Mutating a minibinder against a Streptomyces Clp protease N-terminal domain-containing protein

The target was a Clp protease N-terminal domain-containing protein from Streptomyces.

Target sequence: MSAQNPLFTPRLHEVLRAAEALARSLGHEHVGTEHVFLAVLQDREAVPTQVLDEIVPAHQLVEALETHMRAPEYLGETQPTVEVDSDPPSSV

Starting binder: PNFSEYEGSEGFARLFFRLMEEMAELAARLAERVARRNGLSPEEAKRRARRRLREAMIRDFVYIPAQ

Modelled complex:
């Protein structure tokens, strides 16, 4: 039953596929919302990426996330905790 | 969140809304920081950033039904 089934564009499926590839390239066993977020940010034509870019350059956000997600503490002890980010900000 | 839980149309809706809220909160926190640095109202900046980010996510990822 598909009640309340929004019509999602193929773009969402492409982003999910890119997020899976990002998780593999980072050596992560599971794909989380942070991988999907990173996949969106890497698409410079996506409207949400343009909105974020108007606040802070998107390439800086990408670099910060990749650095954080490659950190040994992220892979070792904090991997299940996806709320960690670079600035006292809490959630991704 | 485990991607396998989001397969199927209802699962994609839950994933999309979680992603949208998380991105909107990131946008709000970034906008707050910029507003405080510039001496502007952080509350107004946060609300605008959330709204613009949510609208952008819907625009790219959801077909808009007629009426």
């Amino acid at each position: 039953m598909s009640a309340q089934n929004p019509l999602f564009t193929p773009r969402l499926h492409e982003v999910l596929r890119a997020a899976e590839a990002l998780a593999r390239s980072l050596g992560h066993e599971h794909v989380g919302t942070e991988h999907v977020f990173l996949a969106v940010l890497q698409d410079r034509e996506a409207v949400p990426t343009q909105v974020l870019d108007e606040i802070v350059p998107a390439h800086q956000l990408v670099e910060a996330l990749e650095t954080h997600m490659r950190a040994p503490e992220y892979l070792g002890e904090t991997q299940p905790t996806v709320e960690v980010d670079s600035d006292p900000p809490s959630s991704v | 969140p485990n991607f396998s839980e989001y397969e199927g149309s209802e699962g994609f809706a839950r994933l999309f809304f979680r992603l949208m809220e998380e991105m909107a909160e990131l946008a709000a926190r970034l906008a707050e920081r910029v507003a405080r640095r510039n001496g502007l109202s952080p509350e107004e900046a946060k609300r605008r950033a959330r709204r613009r980010l949510r609208e952008a996510m819907i625009r790219d990822f959801v077909y808009i039904p007629a009426q």

Every structure and effect described here was predicted, and none rests on binding measurements.

The first variant, E25P/L30V, altered the binder's helix 2, where Glu25 had no steady partner and Leu30 touched the target's Val56 and Leu61. The predicted effect was strongly negative. The binder could not be placed reliably, possibly because proline disrupts helices, and the starting design remained the template for further mutations.

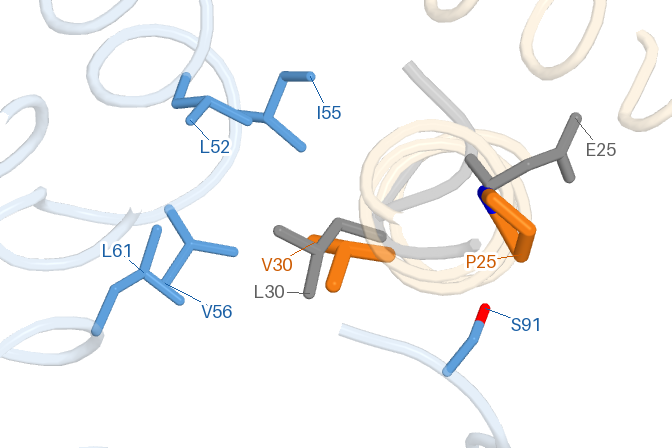
E25P/L30V overlaid on the template's pose near target Val56 and Leu61, with old side chains gray, new ones orange and target residues blue. In every panel, a dashed line is a polar contact in that particular model; the text follows the consensus of the predictions, so the two can differ.

In E22L/L30Y, Leu30 changed along with Glu22, a helix 2 residue hydrogen-bonded to target Thr33. This variant was predicted to bind worse. In a shifted pose, Leu22 lay against target Thr33 and Phe37, while Tyr30 kept Val56 but not Leu61. Losing either the hydrogen bond or leucine's fit may have mattered.

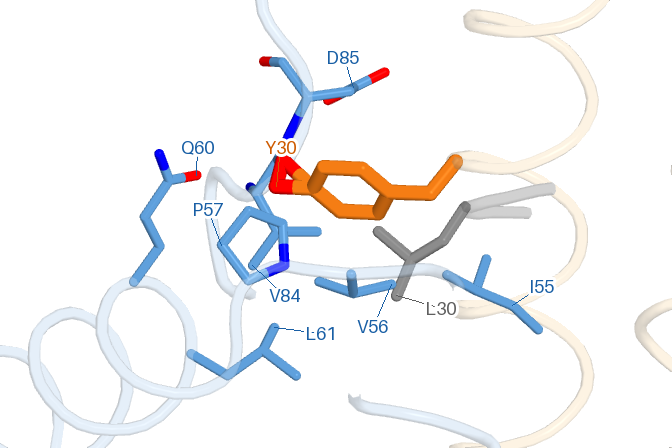
L30Y beside target Ile55, Val56 and Leu61.

F3L/M23R replaced Phe3 of helix 1, which met target Leu16, Val31 and Val36, and Met23 of helix 2, which met Phe37 and Val40. The modelled interaction became much weaker, and no dependable pose emerged. A charge at this greasy patch was a plausible cause, as was the missing ring.

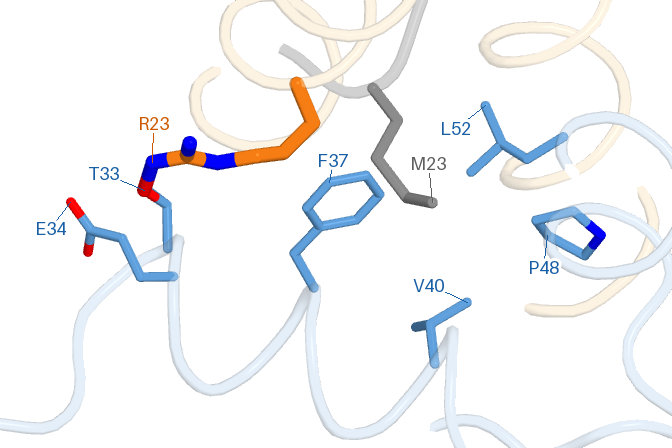
M23R with target Thr33, Phe37 and Val40.

A56M/M57F lay in helix 3, where both residues touched target Pro48 and Ala56 also touched Val47. It was expected to reduce affinity sharply. Met56 reached target Pro48 and Val51, Phe57 found no steady partner, and binder Asp60 lost its hydrogen bond to the Val47 backbone. The added bulk probably displaced the helix.

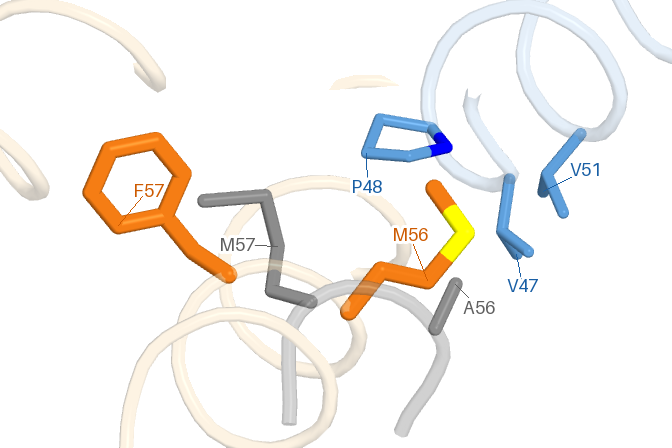
A56M/M57F facing target Val47, Pro48 and Val51.

R52F/V62A exchanged Arg52 of helix 3, salt-bridged to target Glu54, and the loop residue Val62, which rested on target Phe8. The predicted effect was negative. Phe52 contacted target Val51, Ala62 only grazed the target, and binder Asp60 again lost its bond to Val47. The new nonpolar contacts apparently did not repay these losses.

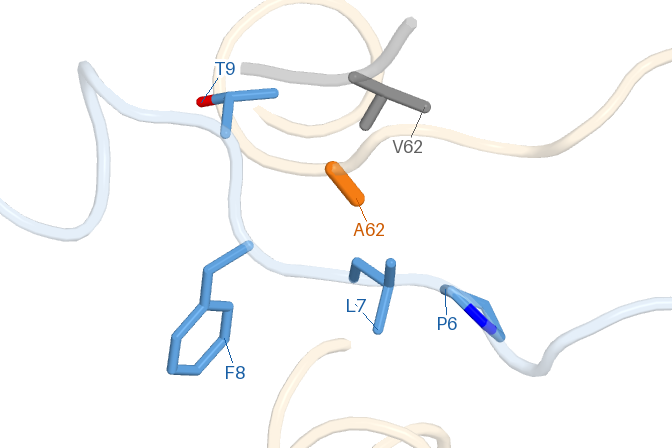
V62A along target Pro6, Leu7, Phe8 and Thr9.

A27Y/A56F enlarged Ala27 of helix 2, which just brushed target Leu52 and Ile55, and Ala56, over Val47 and Pro48. The modelled interaction weakened. Tyr27 spread across target Phe37, Leu52, Ile55, Val56 and Leu61 and hydrogen-bonded to the Leu52 backbone, while Phe56 met Val40 and Val47. The pose moved, suggesting that the rings fitted only at a cost elsewhere.

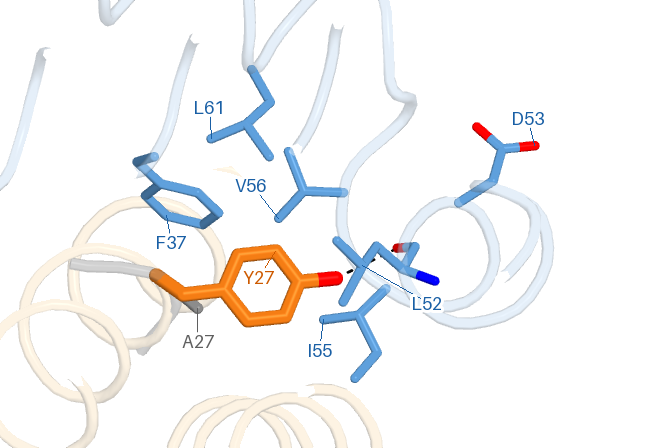
A27Y among target Phe37, Leu52 and Ile55, with the template overlaid on the new pose.

L30K/D60W changed Leu30, beside target Val56 and Leu61, and Asp60 of helix 3. That aspartate formed a salt bridge with target Arg11 and hydrogen bonds with Thr9 and Val47. The variant was predicted to bind far worse and had no trustworthy pose. Tryptophan cannot reproduce a carboxylate's bonds, and lysine likely suited its nonpolar surroundings poorly.

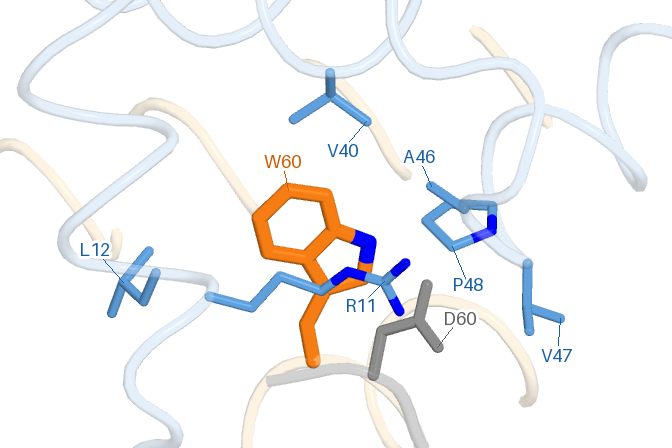
D60W overlaid on the template's pose near target Arg11, Val47 and Pro48.

F3Y/V62Y put tyrosines in place of Phe3, on target Leu16, Val31 and Val36, and Val62, on target Phe8. Predicted binding was essentially unchanged, and the template was kept. Tyr3 lost steady contact, Tyr62 moved to target Leu7, and binder Phe61 gained Pro48 as the pose shifted. Gains and losses may have cancelled.

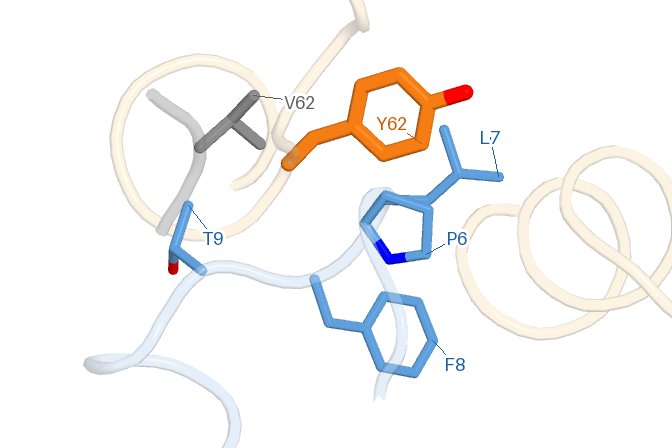
V62Y next to target Leu7 and Phe8.

A13P/Y63R involved Ala13 of helix 2, against target Pro6 and Phe8, and the loop residue Tyr63, which lay along target Leu7, Phe8 and Thr9. The predicted effect was positive, and this variant became the template. Pro13 and Arg63 both touched Phe8. Arg63 retained tyrosine's backbone pairing with Leu7 and added a hydrogen bond to the Pro6 backbone. That bond may have helped, although proline's share could not be separated.

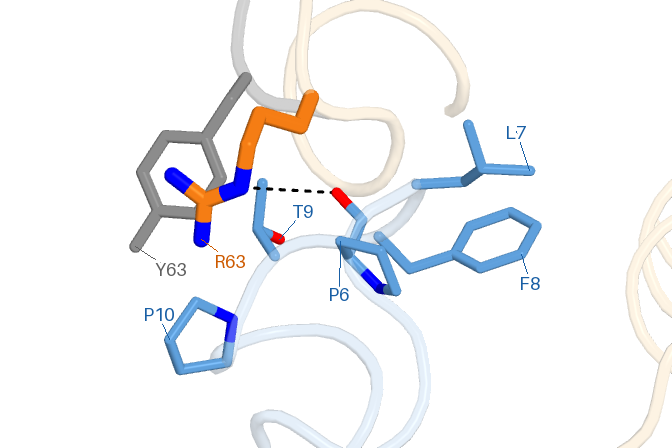
Y63R alongside target Pro6, Leu7 and Phe8.

On this template, F12L/A56N altered Phe12 of helix 2, which touched target Phe8, Leu12 and Leu16, and Ala56, still over Val47 and Pro48. The modelled interaction grew far weaker. Leu12 of the binder fell short of target Leu16, and Asn56 traded Val47 for Val51. A larger, polar residue probably suited this nonpolar spot badly, and the lost ring may have added to the cost.

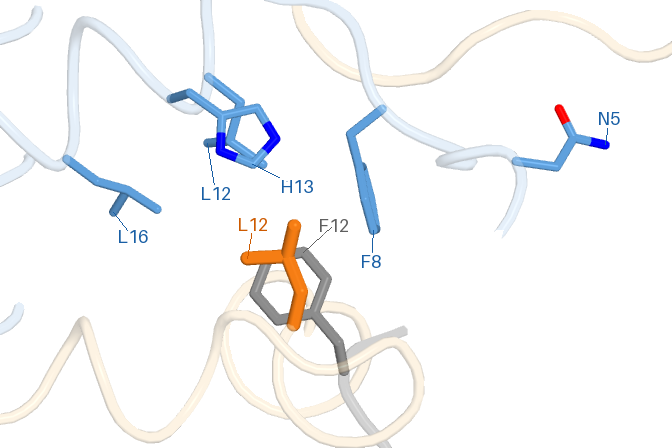
F12L with target Phe8, Leu12 and Leu16.

E22Q/A27Y revisited Glu22, bonded to target Thr33, and Ala27, which now touched target Phe37. It was expected to reduce affinity greatly. Gln22 kept the hydrogen bond and Tyr27 made the same broad contacts as before, but binder Val34 lost target Gln60 and Leu61. Tyrosine may have crowded its neighbours, or the charge at position 22 may have mattered.

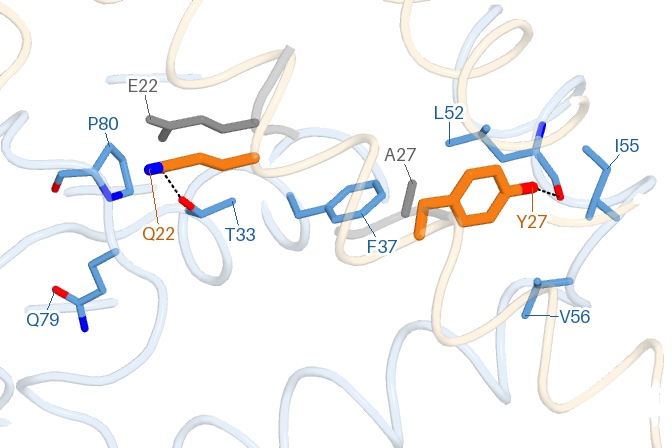
E22Q/A27Y near target Thr33, Phe37, Leu52 and Pro80.

E22D/L30F shortened Glu22, the partner of target Thr33, and enlarged Leu30, now against target Phe37, Ala64 and Leu65. The predicted effect was strongly negative. The binder shifted, with Asp22 meeting Phe37 instead of Thr33 and Phe30 meeting Val56 and Leu61. Aspartate was perhaps too short for the hydrogen bond, and the ring too bulky for leucine's place.

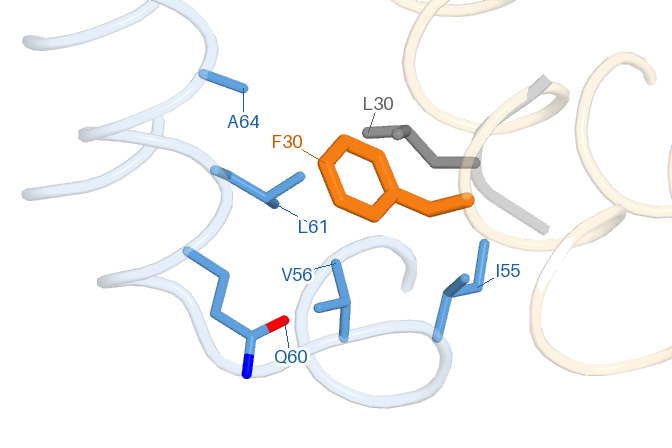
L30F near target Val56, Leu61 and Ala64, with the template overlaid on the new pose.

M23L/A56I swapped Met23, which contacted target Thr33, Val36 and Phe37, and Ala56, on Val47 and Pro48. This variant was predicted to bind much worse. Without a reliable pose, contacts offered no explanation, though the result matched earlier enlargements of Ala56.

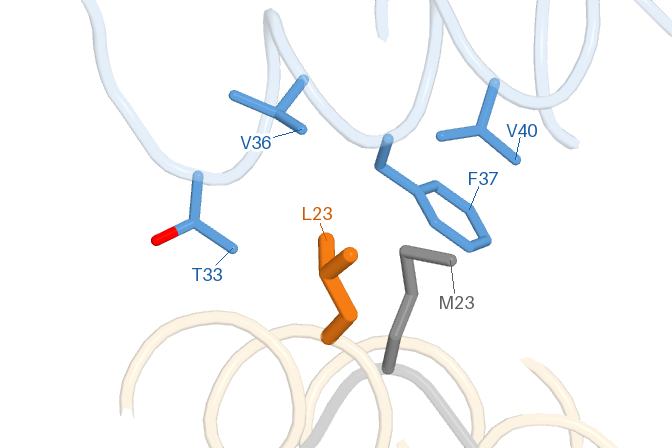
M23L with target Thr33, Val36 and Phe37.

E7L/L26R replaced Glu7 of helix 1, hydrogen-bonded to target Asn5 and His13, and Leu26 of helix 2, against target Glu34 and Phe37. The modelled interaction got weaker. Arg26 kept both neighbours and formed a salt bridge with Glu34, while Leu7 kept the backbone bond to Asn5 but lost the bond to His13. The new charge pair seemingly did not make up for what was removed.

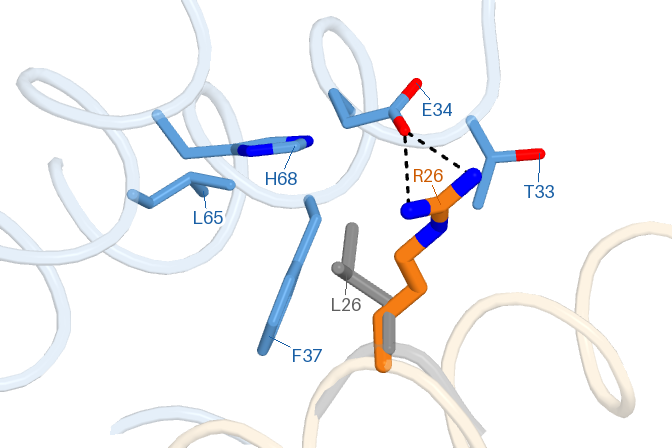
L26R beside target Glu34 and Phe37.

V34T/R63F changed Val34 of helix 2, nestled against target Val56, Gln60 and Leu61, and Arg63, bonded to target Pro6 and Leu7. It was expected to reduce affinity. In a shifted pose, Thr34 only skimmed target Ile55, and Phe63 held Leu7 but lost the Pro6 bond. Threonine's hydroxyl may have been unwelcome on a largely nonpolar patch.

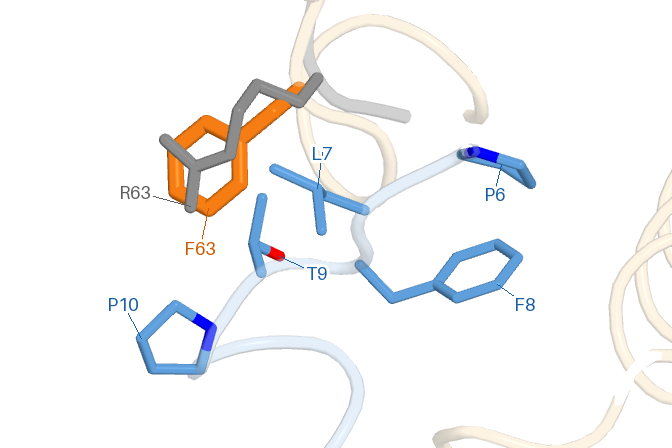
R63F along target Pro6, Leu7 and Phe8.

V34I/L53F enlarged Val34, on that same patch, and Leu53 of helix 3, which touched target Pro48 and Leu52. The variant was predicted to bind better and became the template. Ile34 kept valine's partners, and Phe53 additionally reached target Phe37. Either mutation may have filled spare hydrophobic space.

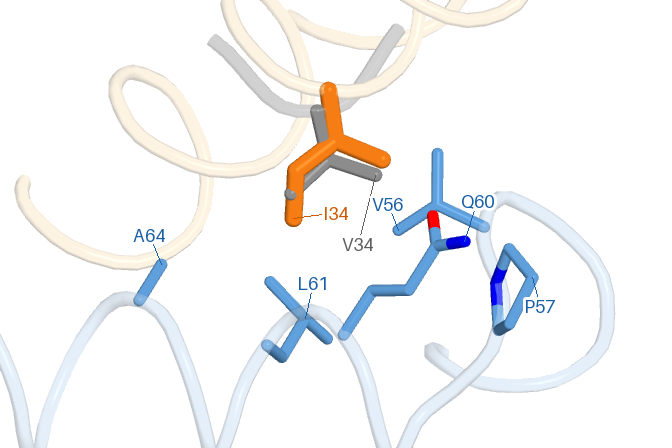
V34I against target Val56, Gln60 and Leu61.

The best design overall, predicted to bind better than the start, carried A13P/V34I/L53F/Y63R: PNFSEYEGSEGFPRLFFRLMEEMAELAARLAERIARRNGLSPEEAKRRARRRFREAMIRDFVRIPAQ

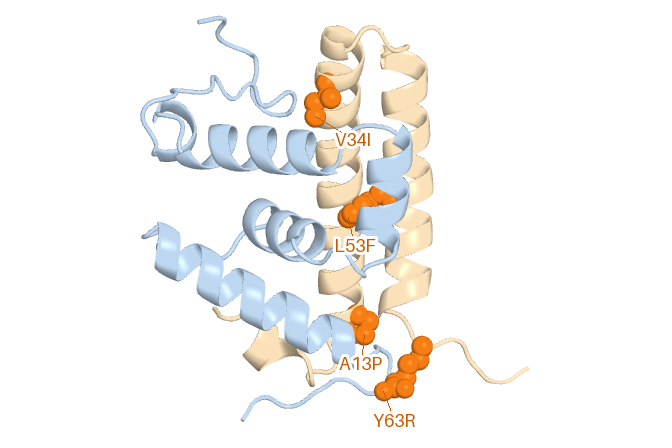
The final complex, with the target pale blue, the binder pale orange and the mutated side chains as orange spheres.

For this target, the predictions favored a closely fitted hydrophobic face. Binder Met23, Leu26 and Phe53 gathered around target Phe37, while the aliphatic Leu30 and Ile34 covered target Leu61. The binder's aromatic Phe12, Phe16 and Phe61 met the region around target Phe8 and Leu12, with Pro13 alongside. Polar anchors completed the interface: binder Glu7 to target His13, Glu22 to Thr33, Arg52 to Glu54 and Asp60 to the Val47 backbone, plus backbone pairing of Phe61 and Arg63 with target Thr9 and Leu7.

The predictions also favored keeping alanine at binder positions 27 and 56, leucine at 30 and glutamate at 22, and avoiding charged or polar residues at 23, 30 and 34 or a proline in the middle of helix 2. Because mutations always came in pairs, each of these preferences remained an inference.